Mutating a minibinder against an aminoacyl-tRNA synthetase anticodon-binding domain

The target is an aminoacyl-tRNA synthetase class I anticodon-binding domain-containing protein from a marine sediment metagenome.

Target sequence: MSAFNKPVAEPKYTGEANIMASASFILPLIQERARTLAEVVELAQFFFVGELDYAPDLLIGKGMSRESATEALKTGQQRLRQLEAFDAESLEALLRPLAVELGLKTGQLFGTLRVAVTGRTAAPPLFQTMAVLGKERCLKRIEAALDRLHRS

Starting binder sequence: MSEEERKNEENRRLYRKMMTEPILVFVGKNPGDPEKIKRFHEFPKPYKFEDMKTAEEREKAYEELMSYIRRQ

Backbone model:
Amino acid sequence: MSAFNKPVAEPKYTGEANIMASASFILPLIQERARTLAEVVELAQFFFVGELDYAPDLLIGKGMSRESATEALKTGQQRLRQLEAFDAESLEALLRPLAVELGLKTGQLFGTLRVAVTGRTAAPPLFQTMAVLGKERCLKRIEAALDRLHRS
Amino acid sequence: MSEEERKNEENRRLYRKMMTEPILVFVGKNPGDPEKIKRFHEFPKPYKFEDMKTAEEREKAYEELMSYIRRQ
Repeated sequence: MSAFNKPVAEPKYTGEANIMASASFILPLIQERARTLAEVVELAQFFFVGELDYAPDLLIGKGMSRESATEALKTGQQRLRQLEAFDAESLEALLRPLAVELGLKTGQLFGTLRVAVTGRTAAPPLFQTMAVLGKERCLKRIEAALDRLHRS
Repeated sequence: MSEEERKNEENRRLYRKMMTEPILVFVGKNPGDPEKIKRFHEFPKPYKFEDMKTAEEREKAYEELMSYIRRQ
């Protein structure tokens, strides 16, 4: 069963008007971060692709185990599913205390989530990126990350 | 900050927006086409934003970018 991630307001990324609307939300996140044209492409791709491509070991940050990365993703997914507002402020208020609950440094939890939702260790600010991706895509990408860890 | 410094910062931000937005749109229009995306890595060398400091340099860079996009 193919499950395509959709932007918040549009079923597919094929119409020009929908692409322009998505670009307006993405642009502030990357325009000051990219140093080159190639970096603009690299930072843009994960906002538009249906499925990410990355080595599962990236999900396991420094000082983490496969088991702690799995727990972080499972618990993170459950808490994100219950979150009513999916904006940067609400995401930070949820996820910062969650790191403490899991016995993780914030950099560990946020690093695992960053890889899960973007496929990259270097990406725009996590909470703003998640807000632009939207709840549905973030949850689906976290589920795919769990599958990647399980099969590896 | 001086008025000159403020104008320079505004111009720098505008330039980065002007260069970044068309690339975002292009990537969005071609999400499953790795050959078109790969060709941006070949865009006539890694183009660093900080290397284009004058309005003339920035206009030329923008024109090169838009010409490249139109050919794809």

Every structure and binding outcome here is a computed prediction, and nothing has been measured.

1. It is alanine in place of the binder's Pro31, with glutamate in place of Lys38, that is being evaluated. Pro31 sits in a loop against target Phe48, while Lys38, in helix 2, has no lasting target contact. The resulting binder is predicted to be tighter and becomes the current lead. Ala31 still meets Phe48 and Glu38 stays off the interface, so the contacts do not explain the gain.

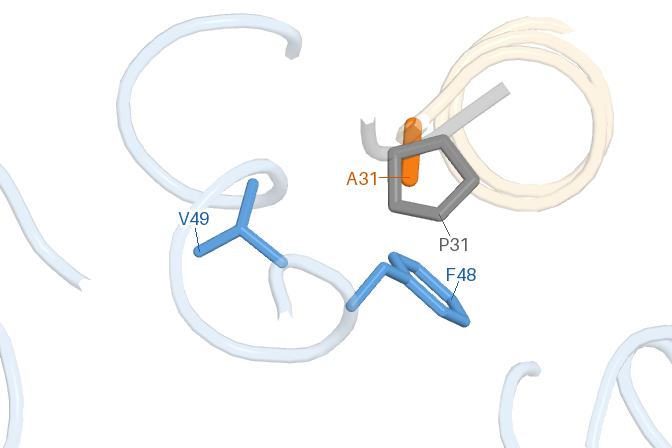
Alanine in place of Pro31 near target Phe48 and Val49, with the old side chain gray, the new one orange and target residues blue. Here and below, any dashes link polar atoms that lie close in one sampled model; the text follows the consensus of the predictions, so the two can differ.

2. Change: methionine in place of Val27 and isoleucine in place of Lys29, both in binder helix 1. Val27 touches target Val41, Ala44 and Gln45, and Lys29 touches Ile19. Predicted effect on the binder's hold: looser, so the current lead stays. Met27 additionally reaches target Phe48, but Ile29 only grazes Ile19, and binder residues 23, 24 and 37 each lose a contact. The longer methionine may disturb its neighbors' fit.

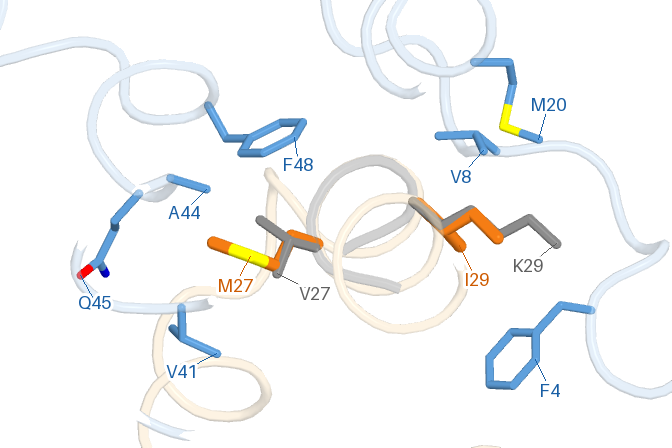
Methionine in place of Val27 and isoleucine in place of Lys29, overlaid near target Met20, Val41, Ala44, Gln45 and Phe48.

3. In binder helix 1, Lys17 rests on target Leu27 and Met19 on target Leu37. If arginine is engineered in place of Lys17 and lysine in place of Met19, the target is predicted to find a far looser partner. No reliable bound arrangement emerges, and the pair is dropped. Putting a charge against nonpolar Leu37 is a plausible cause, though the mutations are not tested separately.

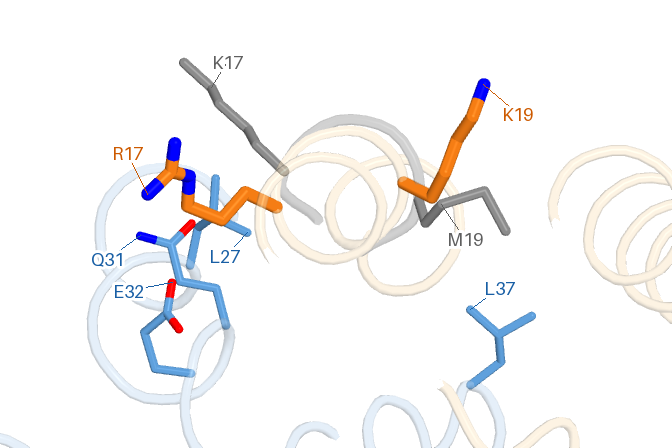
Arginine in place of Lys17 and lysine in place of Met19, with target Leu27, Gln31, Glu32 and Leu37.

4. This step evaluates proline in place of Arg16 and serine in place of Leu24, both in helix 1. Arg16 hydrogen-bonds to the target backbone at Gln31 and Ala34 and forms a salt bridge with Glu32. Leu24 nestles among target Ala23, Ile26, Leu27, Ile30, Ala44 and Phe48. Predicted binding is far looser, and both are discarded. The model cannot place this binder with confidence. Either mutation could be responsible: proline disrupts helices and cannot donate those hydrogen bonds, while serine is small and polar for such a greasy site.

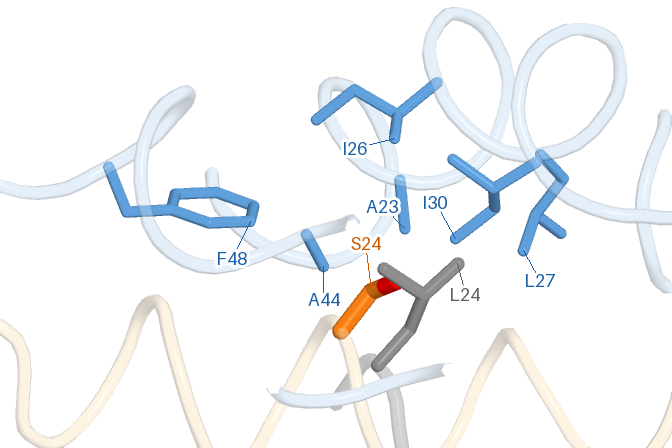
Serine in place of Leu24, with target Ala23, Ile26, Leu27, Ile30, Ala44 and Phe48.

5. Change: tryptophan in place of Ile23, a helix 1 residue lying against target Leu37, Val40 and Val41. Effect on the modelled hold: far looser, so isoleucine stays. Trp23 misses Val41 and the binder shifts. Despite new contacts, including a salt bridge from binder Arg70 to target Glu16, binder Arg12 loses target Glu32 and Arg16 loses its hydrogen bond to Gln31. The ring is probably too bulky.

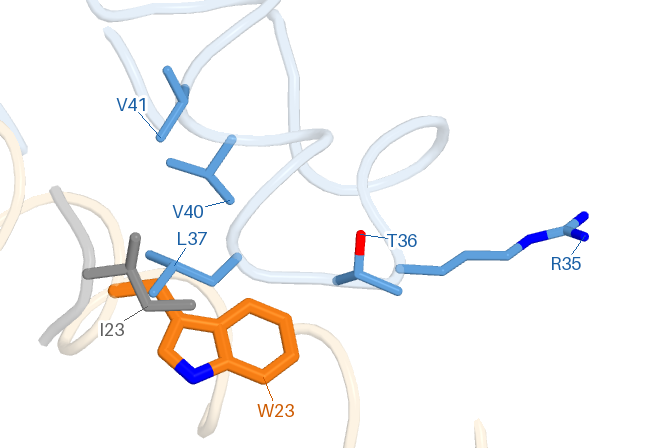
Tryptophan in place of Ile23, with target Leu37, Val40 and Val41.

6. If tyrosine goes in place of the same Ile23, against target Leu37, Val40 and Val41, the target is expected to find a far looser partner. The current lead stands. Tyr23 keeps all three neighbors, but binder Arg12, Leu24 and Val27 lose target Glu32, Ala44 and Val41, respectively. An aromatic ring here seems to fit only at the expense of surrounding contacts.

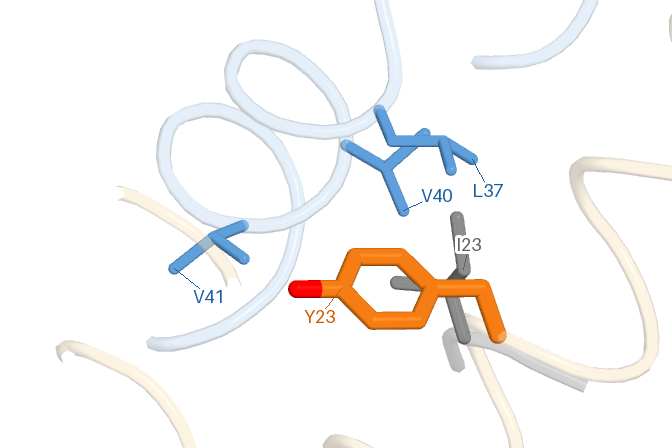
Tyrosine in place of Ile23, with target Leu37, Val40 and Val41.

7. Under evaluation are valine in place of Ile23, on that same patch, and glutamate in place of Gly28, a helix 1 residue that skims target Ile19 and Phe48. The resulting binder is predicted to be looser and is set aside. Val23 falls short of target Leu37, Glu28 presses against Ile19 and Phe48, and binder Arg12 and Arg16 lose their salt bridges to target Glu32. A carboxylate between nonpolar side chains may be costly, though this step cannot apportion the loss.

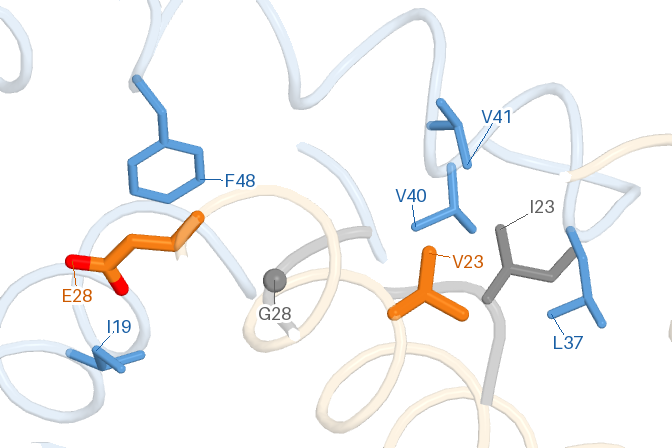
Valine in place of Ile23 and glutamate in place of Gly28, with target Ile19, Leu37, Val40, Val41 and Phe48.

8. Change: valine in place of Phe49 and valine in place of Leu65. The binder's Phe49, in a loop, covers target Ala34 through Leu37 plus Val40, and makes a backbone hydrogen bond with Arg35. Leu65, in helix 3, has no stable target contact. Predicted hold: far looser, and neither is kept. Val49 disengages, Val65 just brushes target Leu37, and binder Tyr47 and Arg12 lose their bonds to target Leu37 and Glu32. Valine is probably too small to anchor the loop, though the helix 3 mutation may contribute.

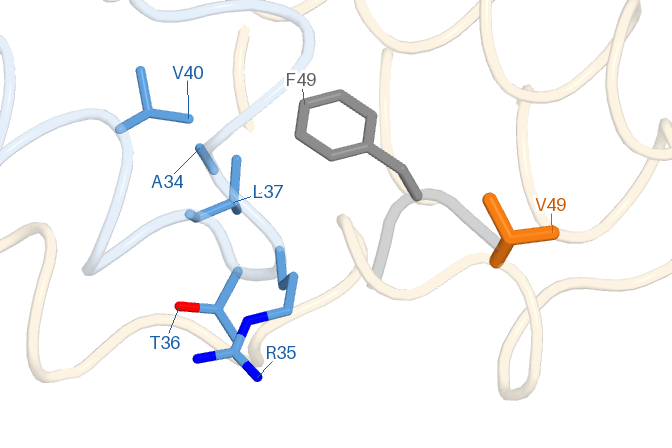
Valine in place of Phe49, with target Ala34, Arg35, Thr36, Leu37 and Val40.

9. Binder Leu24 occupies the nonpolar pocket around target Ile26, Leu27 and Ile30. With tyrosine in place of Leu24, the target should, by prediction, find a far looser partner, so the mutation is dropped. Tyr24 lies instead on target Ile19 and Met20, the binder moves, and both salt bridges to target Glu32 disappear. The pocket apparently cannot accommodate this large ring with its polar tip.

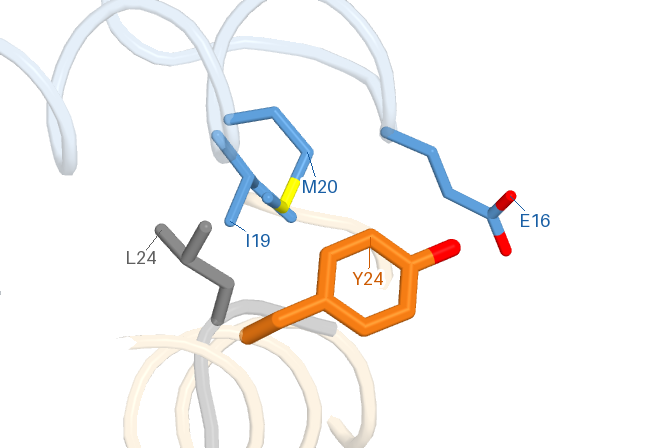
Tyrosine in place of Leu24, overlaid near target Glu16, Ile19 and Met20.

10. It is leucine in place of Arg13 that is being evaluated, at a helix 1 position in faint contact with target Gln31 and Glu32. The result is predicted to bind about as tightly as the current lead, which stays. Leu13 leans on Glu32, but binder Glu9 comes near that like charge and binder Leu24 loses target Phe48. Small gains and losses may cancel.

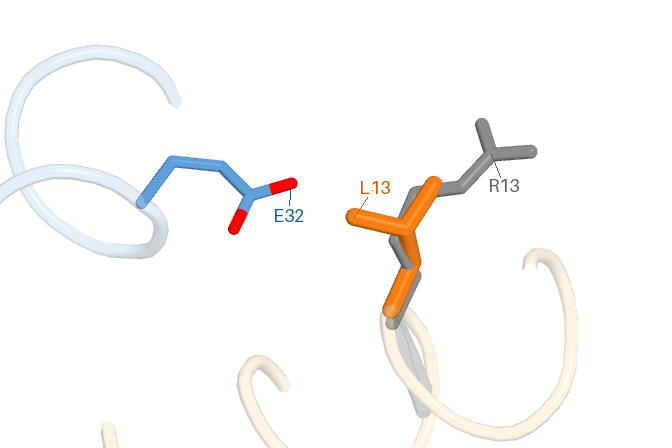
Leucine in place of Arg13, beside target Glu32.

11. Change: serine in place of Ala31, the binder loop residue touching target Phe48. Effect on the computed hold: about neutral, so alanine remains. Ser31 keeps the contact, suggesting that either small side chain will do.

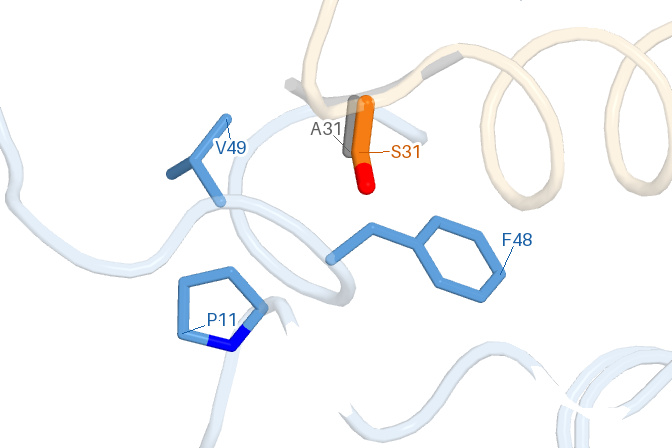
Serine in place of Ala31, with target Pro11, Phe48 and Val49.

12. Binder Leu24 fills its nonpolar pocket, and Lys29 lies along target Ile19. With isoleucine in place of Leu24 and arginine in place of Lys29, the target is predicted to find a tighter partner, and this becomes the current lead. Ile24 keeps the pocket contacts except target Ala44, while Arg29 forms a salt bridge with target Glu16. Adding a charge pair while preserving aliphatic packing may explain the gain, but neither mutation is isolated.

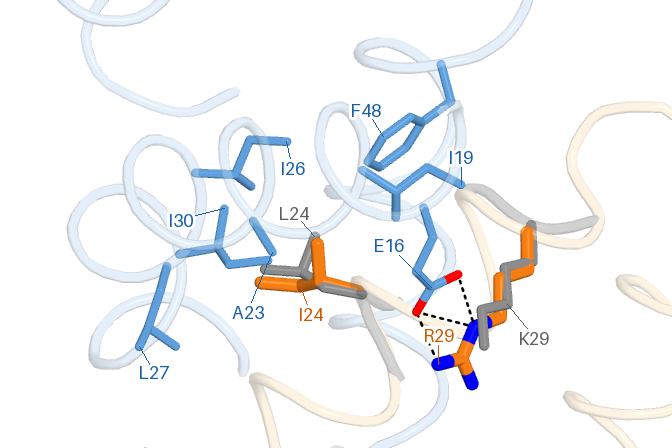
Isoleucine in place of Leu24 and arginine in place of Lys29, with target Glu16, Ala23, Ile26, Leu27, Ile30 and Phe48.

13. This step evaluates glutamine in place of Arg16 and valine in place of Pro46. Binder Arg16 engages target Gln31, Glu32 and Ala34, whereas Pro46, in a loop, only brushes Thr36. The resulting binder is predicted to be far looser and is rejected. No trustworthy complex emerges. Glutamine lacks arginine's reach and charge, a likely cause, although losing the proline could also unsettle the loop.

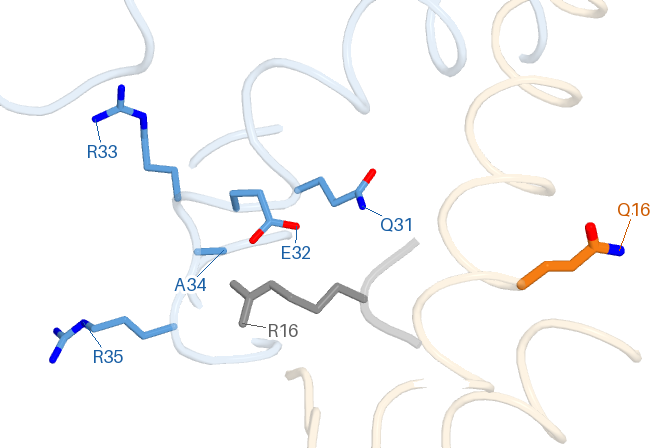
Glutamine in place of Arg16, laid onto the earlier pose near target Gln31, Glu32 and Ala34.

14. Change: threonine in place of Ile37 and arginine in place of Tyr47. Binder Ile37, in helix 2, touches target Gln45, and the loop residue Tyr47 rests on target Leu37 and hydrogen-bonds to it backbone to backbone. Predicted hold: far looser, leaving the current lead in place. Thr37 hardly reaches Gln45, and Arg47 loses steady contact with the target. The tyrosine ring may be what positions that stretch of backbone, though both mutations remove nonpolar surface.

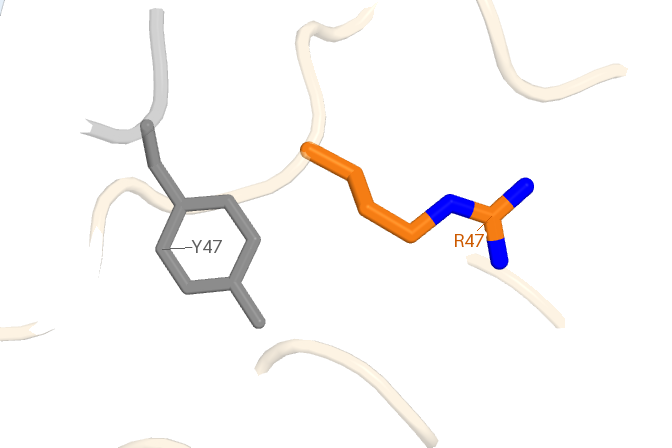
Arginine in place of Tyr47, with the old binder laid onto the new pose.

15. Binder Phe49 spans target Ala34 through Leu37 and Val40. If isoleucine goes in place of Phe49, the target is expected to find a looser partner, so phenylalanine stays. Ile49 retains the backbone bond to target Arg35 but no longer reaches Ala34 or Val40, and binder Arg12 loses target Glu32. As with valine, a smaller branched side chain seems unable to cover this surface.

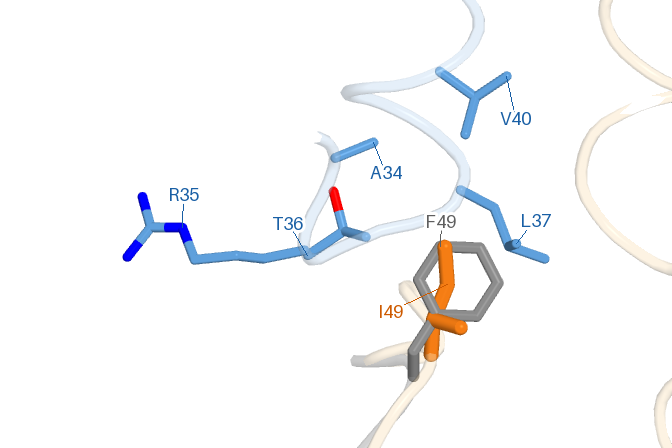
Isoleucine in place of Phe49, with target Ala34, Arg35, Thr36, Leu37 and Val40.

16. It is leucine in place of Pro44 that is being evaluated, at a helix 2 position with no persistent target contact. The resulting binder is predicted to be tighter and becomes the current lead. Leu44 reaches target Leu37 and Ala38, binder His41 gains a hydrogen bond to target Glu42, and binder Lys48 meets target Thr36. The extended nonpolar packing probably outweighs contacts lost at binder Val27, Ile37 and Phe49.

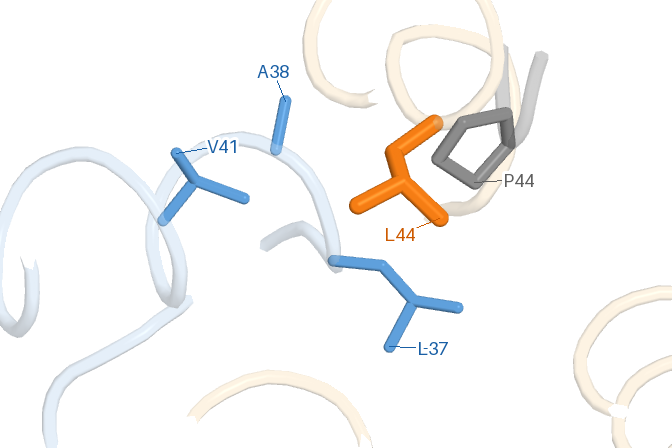
Leucine in place of Pro44, with target Leu37, Ala38 and Val41.

17. Change: isoleucine in place of Thr20 and arginine in place of His41. Thr20, in helix 1, touches target Leu27, Ile30 and Val40. His41, in helix 2, touches target Ala38 and Val41 and hydrogen-bonds to Glu42. Modelled hold: neither tighter nor looser, and the pair is not adopted. Ile20 adds target Gln31 and Arg41 forms a salt bridge with Glu42, but binder Arg16 loses target Glu32 and binder Glu21 loses target Leu27. This looks like an even trade.

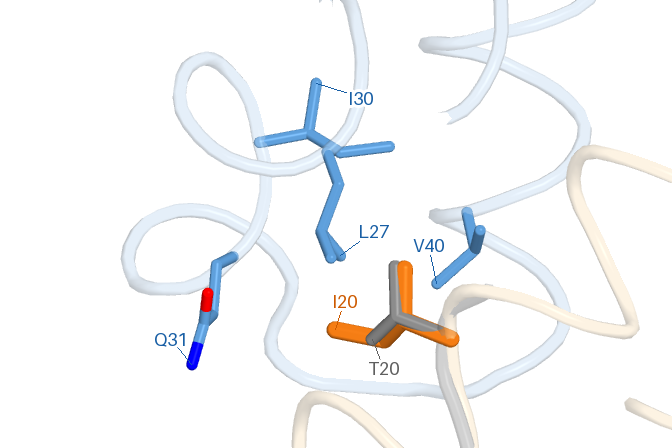
Isoleucine in place of Thr20, with target Leu27, Ile30, Gln31 and Val40.

18. Binder Ile23 contacts target Leu37, Val40 and Val41, while Arg29 pairs with target Glu16 and touches Ile19. With valine in place of Ile23 and lysine in place of Arg29, the target is predicted to find an essentially unchanged partner, so the current lead stays. Val23 keeps only Val40, Lys29 keeps only Ile19, and binder Val27 gains target Phe48. The contacts do not explain why these losses cost so little. The result casts doubt on valine as the culprit in step 7 and on the salt bridge as the whole explanation in step 12.

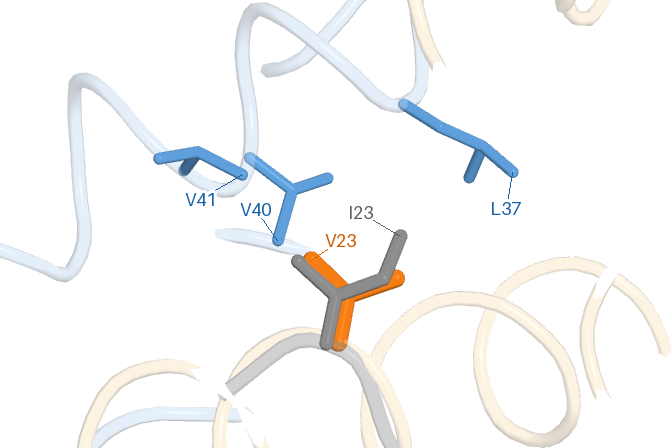
Valine in place of Ile23, with target Leu37, Val40 and Val41.

The best design overall comes from step 16 and carries isoleucine in place of Leu24, arginine in place of Lys29, alanine in place of Pro31, glutamate in place of Lys38 and leucine in place of Pro44. It is predicted to bind far more tightly than the starting binder, with a confidently modelled interface.

Final binder sequence: MSEEERKNEENRRLYRKMMTEPIIVFVGRNAGDPEKIERFHEFLKPYKFEDMKTAEEREKAYEELMSYIRRQ

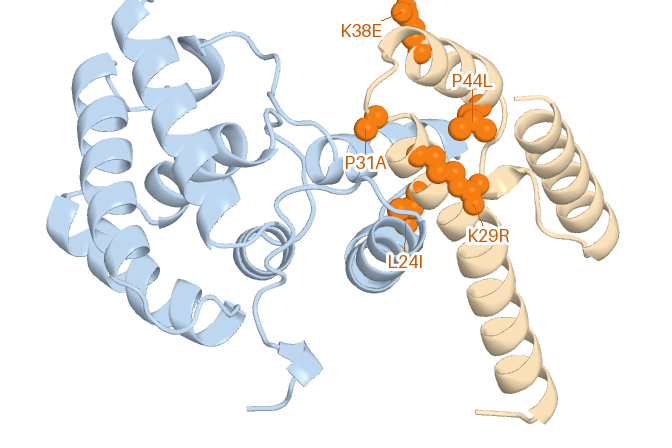
The final complex, with the target pale blue, the binder pale orange and side chains that differ from the start as orange spheres.

The predictions favor medium-sized aliphatic side chains at the heart of the interface: binder position 23 against target Leu37, Val40 and Val41, and position 24 in the pocket around target Ile26, Leu27 and Ile30. They also favor surrounding target Leu37 with the binder's Met19, Leu44, Tyr47 and Phe49, the last two also making backbone hydrogen bonds to the target.

At the polar edges, they favor keeping binder Arg16 beside target Gln31, Glu32 and Ala34, although its replacements are tested only alongside other mutations. Salt bridges to target Glu16, Glu32 and Glu42 appear individually negotiable, and binder positions 13 and 31 tolerate some change. The predictions disfavor aromatic rings at 23 or 24, smaller branched residues at 49 and, less certainly, charges placed against the nonpolar surface at 19, 28 or 47.